Swapping side chains on a minibinder for PrtN

The target is the pyocin activator protein PrtN, or a domain of it: MKQISTFFALMAEFGTAEIPLEDVCEKFFGLKPDMAKKRAARQQLPVTAYRAGTQKSPWLVSAQDLANYIDDQRRKARREWDQVNAA

The starting binder has 93 residues: SEVEEEFQSLAEELEEAGANPSAVREAVRKLIRLYIRVQEESGEDLDRYLRIMLSAIRAAIERLRKRKPTERTRRLLRFLEAAYAKLEEYAED

Co-folded model of the target and the binder:
């Protein structure tokens, strides 16, 4: 069975390739919006965040970068699961 | 089939959206969601549905390329082009 890419699923959910940080920060980074914005300004998020235009523009993350991060987290979790269950 | 009729109805919605950014974005989102649902629930050959989606999205890209370039139009084109490219990958596999 062919698996739908994480990138495509994100586009289906959000309808854009440039996703507002505040819409994803709790689910994928475990951060409330205020903390996520502080981390974005300090370059301390797991993916690049940017503002298009002025400082009153929302913080955005690339759907592709977020998809890569999600896939990496799934691979890491799978390896840890396999290590615990190998003994 | 009923599933093919759903795809055709959404493709018509995308055509009716013309170059309206909100309507185009929503119609494409619905098409993608329908594809994901069908892929998860069906063992059918999805190539016919992919062709319907690709044709409708290409037409939308062409309509929007004729518009005056604004940031809203550029972002919508990037979304459409990304969706088109990913669906092409599925059609080739």
């Amino acid at each position: 069975m062919k698996q739908i890419s994480t990138f495509f699923a994100l586009m289906a959910e959000f309808g854009t390739a440039e996703i507002p940080l505040e819409d994803v920060c709790e689910k994928f980074f475990g951060l409330k919006p205020d903390m996520a914005k502080k981390r974005a300004a300090r370059q301390q998020l797991p993916v690049t965040a940017y503002r298009a235009g002025t400082q009153k523009s929302p913080w955005l993350v690339s759907a592709q970068d977020l998809a890569n991060y999600i896939d990496d987290q799934r691979r890491k979790a799978r390896r840890e699961w396999d290590q615990v269950n190998a003994a | 089939s009923e599933v093919e009729e759903e795809f055709q109805s959404l493709a018509e919605e995308l055509e009716e959206a013309g170059a309206n950014p909100s309507a185009v974005r929503e119609a494409v989102r619905k098409l993608i969601r329908l594809y994901i649902r069908v892929q998860e629930e069906s063992g059918e050959d999805l190539d016919r549905y992919l062709r319907i989606m690709l044709s409708a999205i290409r037409a939308a890209i062409e309509r929007l390329r004729k518009r005056k370039p604004t940031e809203r139009t550029r972002r919508l084109l990037r979304f459409l082009e990304a969706a088109y490219a990913k669906l092409e990958e599925y059609a080739e596999d």

The site centres on a target helix bearing F7, F8, M11 and A12. Target K2 to S5 form a loop before it, and G15 to A17 a loop after it, leading to E18 on a strand. The binder meets this surface with helices 2 and 4.

All structures and binding effects here are computed rather than measured, and may be mistaken. Each step alters the incumbent, the best design so far. Residues belong to the binder unless marked as the target's.

Problem 1. F79, on helix 4, rests against target M11, G15 and T16. Is F79→E worth keeping?

Solution. No, predicted binding declines, and the binder has no reliable placement. A charged carboxylate probably suits this largely nonpolar patch poorly.

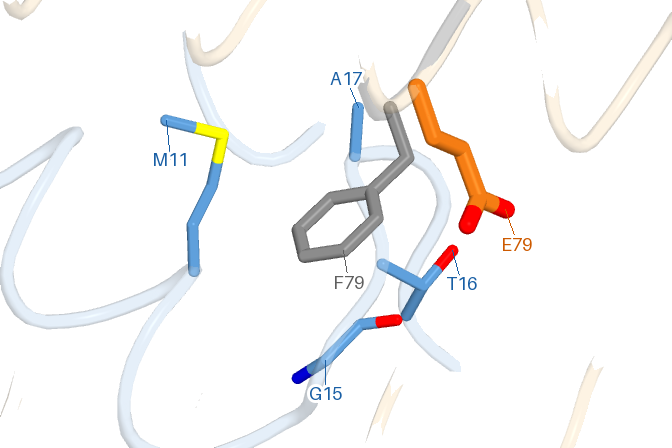
F79→E overlaid on the incumbent's pose near target M11, G15, T16 and A17, with the old side chain gray, the new orange and target residues blue. The close-ups each come from a single predicted structure, whose polar contacts are dashed; some don't hold up in repeat predictions, and the text doesn't count them.

Problem 2. A82, on helix 4, touches target F7 and M11. Does A82→F tighten or loosen the modelled complex?

Solution. It loosens it greatly, leaving the docking uncertain. There seems to be no room for a ring.

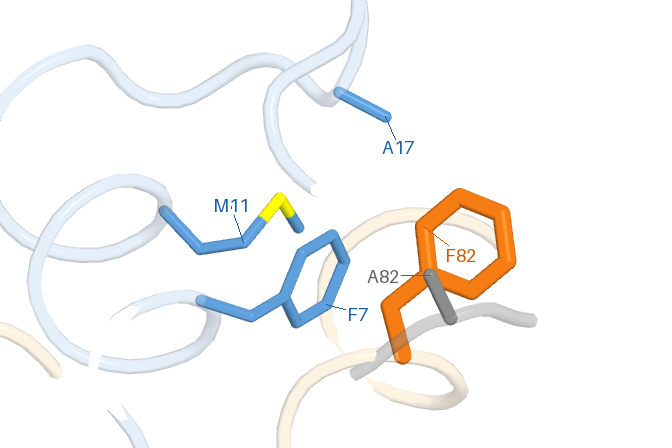
A82→F beside target F7, M11 and A17.

Problem 3. K86, on helix 4, lies against target S5 and F8. After K86→R, does the binder attach better?

Solution. No, it is predicted to attach far less well, with no clear binding mode. The charge is preserved, so arginine's broader tip may be the difficulty.

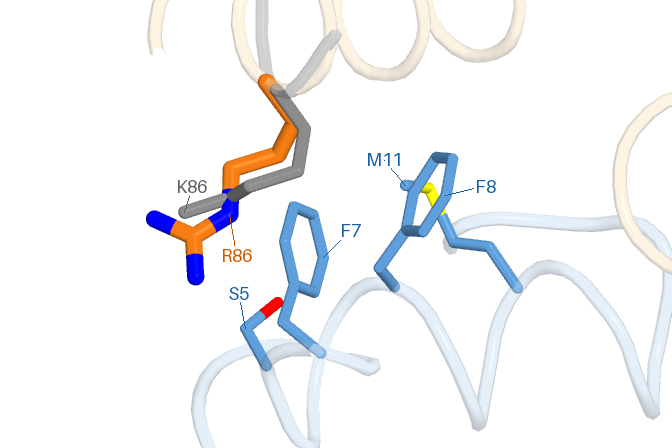
K86→R overlaid on the incumbent's pose near target S5, F7, F8 and M11.

Problem 4. Would K86→A, shortening that same side chain beside target S5 and F8, be worth adopting?

Solution. No, computed binding declines, and placement is again uncertain. Together, these swaps suggest that the site suits lysine's long, slim chain.

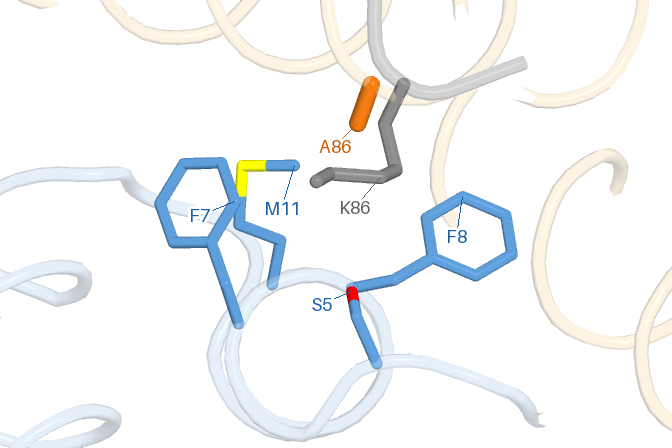
K86→A beside target S5, F7, F8 and M11.

Problem 5. Q39, on helix 2, touches target I4 and hydrogen-bonds to the backbone of target K2. Does Q39→L tighten or loosen the complex?

Solution. Neither; predicted binding is about unchanged, and Q39 stays. Leucine touches target K2 and I4, perhaps offsetting the lost bond, while A82 leaves target F7.

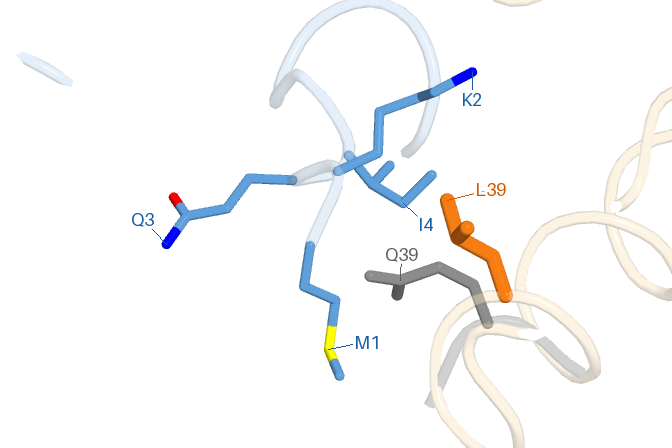
Q39→L beside target M1 to I4.

Problem 6. Q39→V also removes that bond to target K2. Does the binder attach better?

Solution. Yes, it is predicted to, and this becomes the incumbent. Valine touches only target I4. Since leucine brings no gain, compact shape probably matters more than hydrophobicity alone.

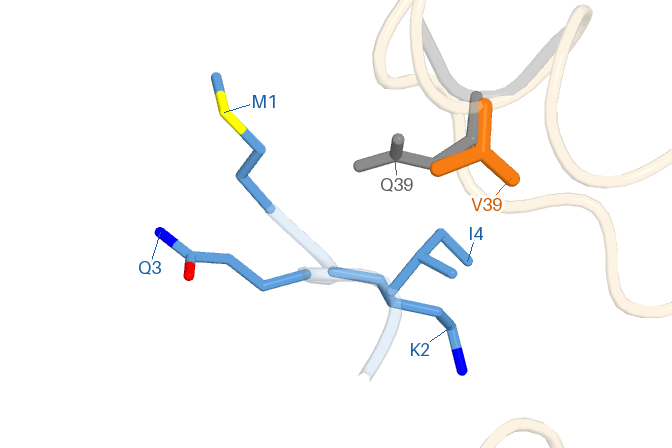
Q39→V beside target M1 to I4.

Problem 7. L76, on helix 4, makes no lasting contact with the target. Is L76→I worth keeping?

Solution. Yes, predicted binding improves, and the swap is carried forward. Isoleucine also stays off the target, but I32 gains target M11 and Y90 settles against target K2, while R75 loses a backbone hydrogen bond to target E18. Repacking within the binder may adjust its binding face.

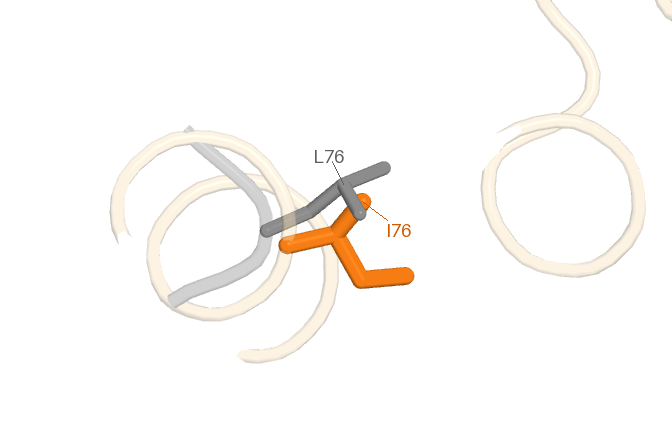
L76→I in the binder, with no target residue close enough to draw.

Problem 8. A91, late in helix 4, also lacks a persistent target contact. Does A91→L tighten or loosen the modelled complex?

Solution. It loosens it greatly. Leucine gains no target partner, yet I32 loses target M11, R33 meets target A12 and Y35 meets target F8. The added bulk may displace the helices.

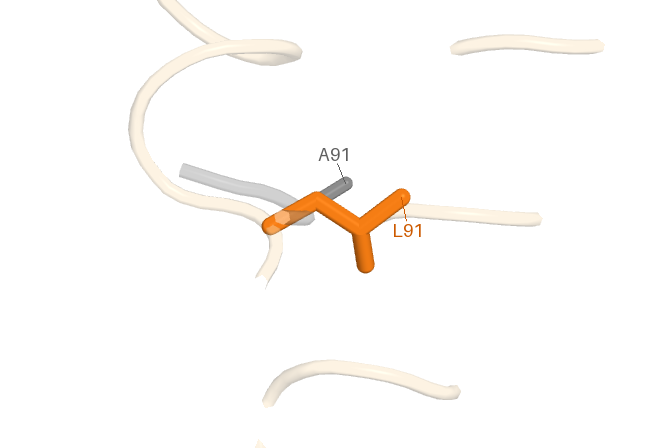
A91→L in the binder, with no target residue close enough to draw.

Problem 9. R29, on helix 2, lies over target A12 and G15 and hydrogen-bonds to the former's backbone. Does the binder attach better after R29→W?

Solution. No, predicted attachment is far poorer, and no dependable arrangement emerges. A rigid indole may not fit so close to the target's backbone.

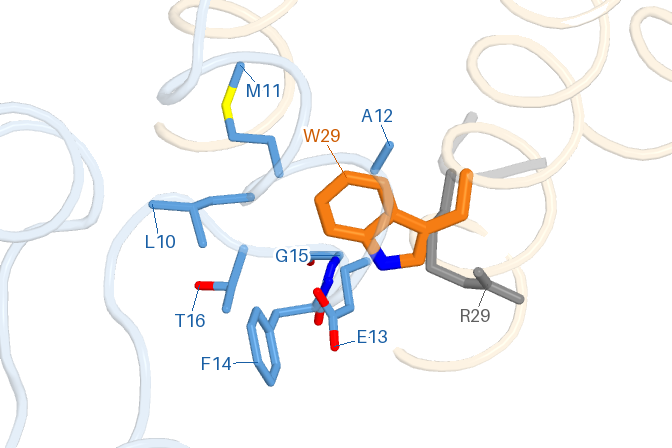
R29→W overlaid on the incumbent's pose near target L10 to T16.

Problem 10. Y35, on helix 2, touches target I4. Is removing its hydroxyl with Y35→F worthwhile?

Solution. No, computed binding declines sharply. The ring reaches target I4 and F8, and R29 and Y90 gain hydrogen bonds to the target's backbone. However, I32 loses target M11 and I36 loses target F8, which may cost more.

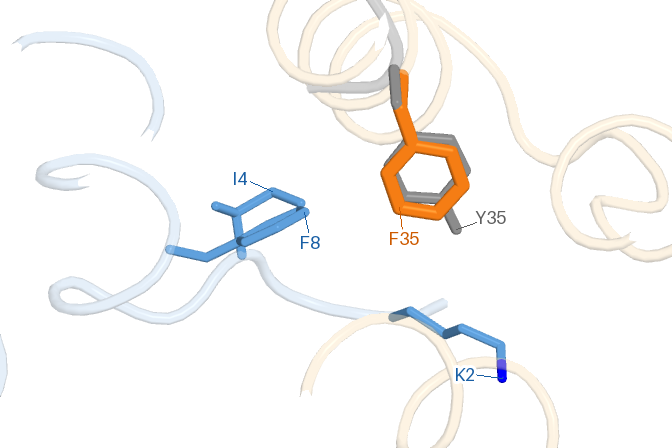
Y35→F beside target K2, I4 and F8.

Problem 11. I36, on helix 2, touches target I4 and F8, and F79 covers target M11, G15 and T16. Y90, on helix 4, contacts target K2, I4, S5 and F8. Do I36→Y, F79→V and Y90→F together tighten or loosen the modelled complex?

Solution. They loosen it greatly, and its geometry is unresolved. Crowding at 36, lost coverage at 79 or the missing hydroxyl at 90 could each contribute.

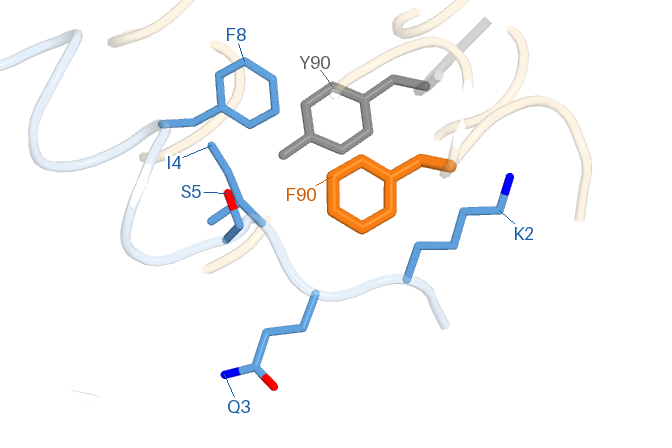
Y90→F beside target K2 to S5 and F8.

Problem 12. R29 bonds to target A12, R78 on helix 4 forms a salt bridge with target E18, and Y90 covers target I4 and F8. Does the binder attach better after R29→Q, R78→E and Y90→E?

Solution. No, it is expected to attach far less well. Q29 keeps the bond, but E78 only grazes target A17 and E18. E90 gains a salt bridge to target K2 while losing the ring's packing. Repulsion from target E18 and lost burial are plausible, inseparable causes.

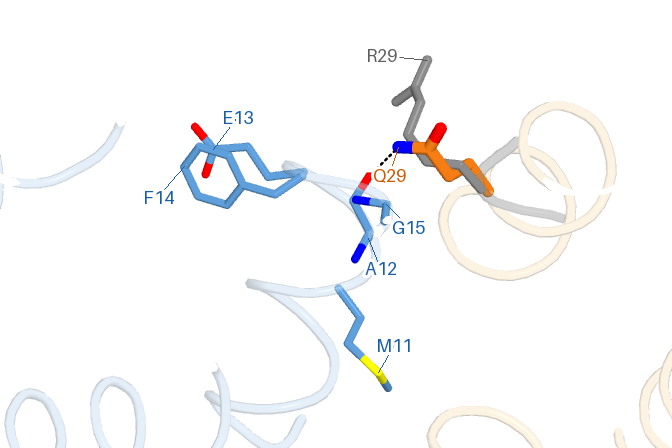
R29→Q beside target M11 to G15.

Problem 13. I32, on helix 2, touches target F8, M11 and A12, and Y35 touches target I4. L46, on helix 3, has no regular target partner. Are I32→L, Y35→F and L46→I worth adopting together?

Solution. Yes, predicted binding improves, and all three enter the incumbent. L32 keeps the same partners, F35 adds target F8, and I46 reaches target K2, as does V39. R29 loses its bond to target A12. Since Y35→F alone fares badly, its effect probably depends on its companions, and no single swap can take the credit.

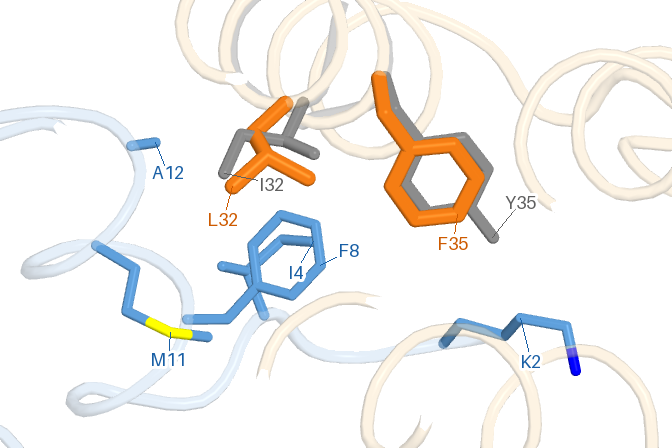
I32→L and Y35→F beside target K2, I4, F8, M11 and A12.

Problem 14. F35 now touches target I4 and F8. Does F35→L tighten or loosen the complex?

Solution. Neither; modelled binding is similar, and F35 stays. Leucine retains only target F8, while I36 gains target A9. A ring appears dispensable in this setting.

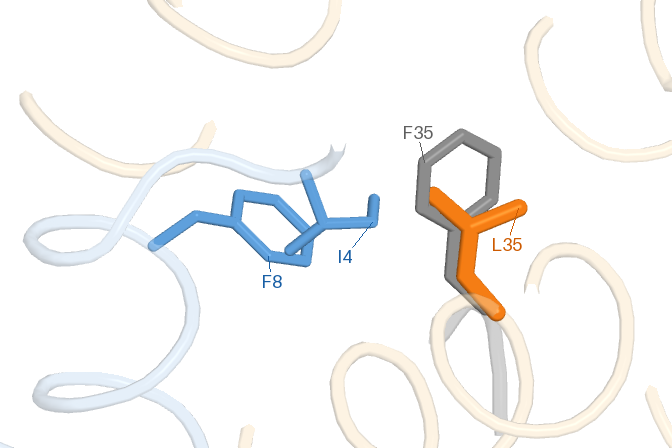
F35→L beside target I4 and F8.

Problem 15. R75, on helix 4, touches target L60 and holds target E18 by a salt bridge and a backbone hydrogen bond. Does the binder attach better after R75→Q?

Solution. No, predicted attachment is about as before, so R75 remains. Glutamine merely brushes both partners. R78 now also leans on target E18, which may compensate.

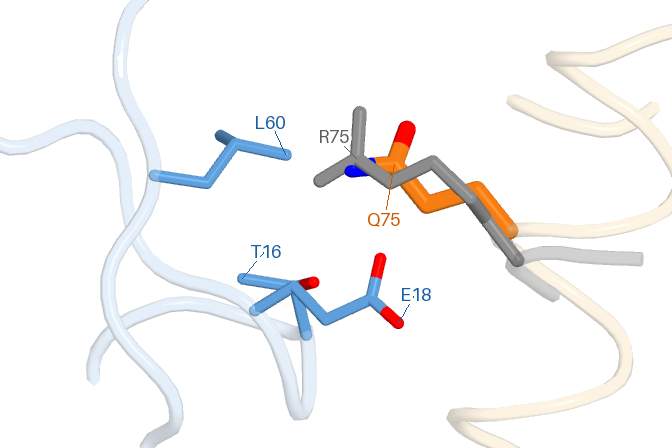
R75→Q beside target T16, E18 and L60.

Problem 16. E40, on helix 2, skims target I4. F79 covers target M11, G15 and T16, and Y90 contacts target K2 to S5 and F8. Are E40→I, F79→Q and Y90→V worth keeping?

Solution. No, computed binding falls steeply, with no trustworthy docking. Losing two interface rings is a likely cause, though no swap is isolated.

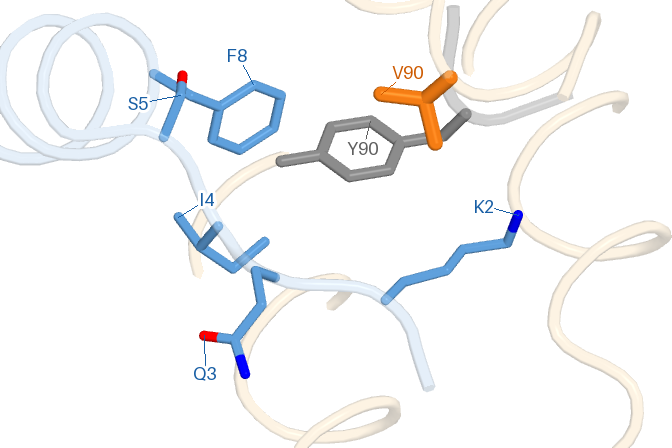
Y90→V overlaid on the incumbent's pose near target K2 to S5 and F8.

Problem 17. F79→I replaces the ring over target M11, G15 and T16 with a branched hydrocarbon. Does it tighten or loosen the modelled complex?

Solution. It loosens it greatly. Isoleucine reaches only target T16, suggesting that this patch needs the ring's breadth as well as its nonpolar character.

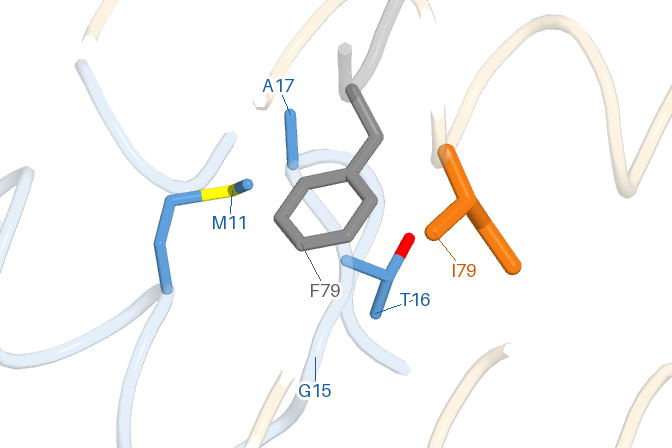
F79→I beside target M11, G15, T16 and A17.

Problem 18. I46 touches target K2. Does the binder attach better after I46→F?

Solution. No, predicted attachment barely changes, and I46 stays. Phenylalanine also touches target K2, so this edge seems to tolerate bulk. R29 regains its bond to target A12, while Y90 loses packing with target I4 and its bond to target S5.

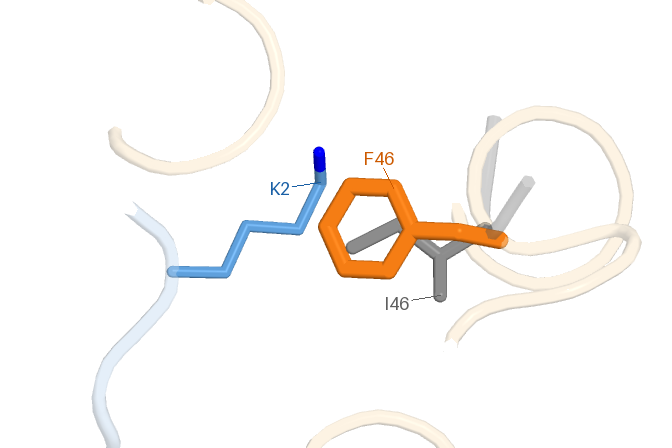
I46→F beside target K2.

Problem 19. R33, on helix 2, touches target A12, I36 touches target I4 and F8, and R75 engages target E18 and L60. Are R33→W, I36→L and R75→N worth adopting?

Solution. No, predicted binding declines sharply. W33 keeps target A12, L36 meets target S5, F8 and A9, and N75 only grazes target T16. Positions 35, 36 and 39 all lose target I4, which may explain the combined loss.

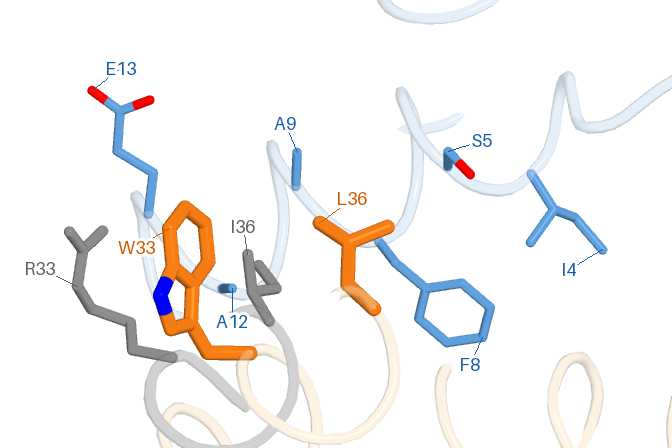
I36→L and R33→W beside target I4, S5, F8, A9, A12 and E13.

The best design comes from step 13 and carries I32→L, Y35→F, Q39→V, L46→I and L76→I. It has a confidently modelled interface and is predicted to bind far better than the start: SEVEEEFQSLAEELEEAGANPSAVREAVRKLLRLFIRVVEESGEDIDRYLRIMLSAIRAAIERLRKRKPTERTRRILRFLEAAYAKLEEYAED

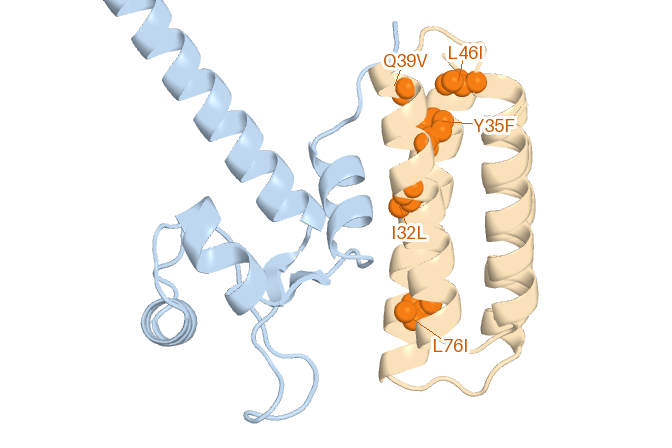
The final complex, with the target pale blue, the binder pale orange and side chains differing from the start as orange spheres.

The predictions favor a closely fitted nonpolar face over target I4, F8 and M11. On helix 2, that means L32, F35 and I36 in combination, with compact valine at 39. On helix 4, they favor a broad ring at 79, small alanine at 82, slender lysine at 86, and tyrosine at 90, which both packs and hydrogen-bonds to the target's backbone. R75 and R78 pair with target E18, although glutamine at 75 does about as well, as do leucine at 35 and phenylalanine at 46.

The predictions disfavor bulky replacements at 29, 82 and 91, smaller or charged residues at 79, and Y35→F without its companion swaps. They also reward attention to positions off the interface, where isoleucine at 76 helps without any steady contact of its own.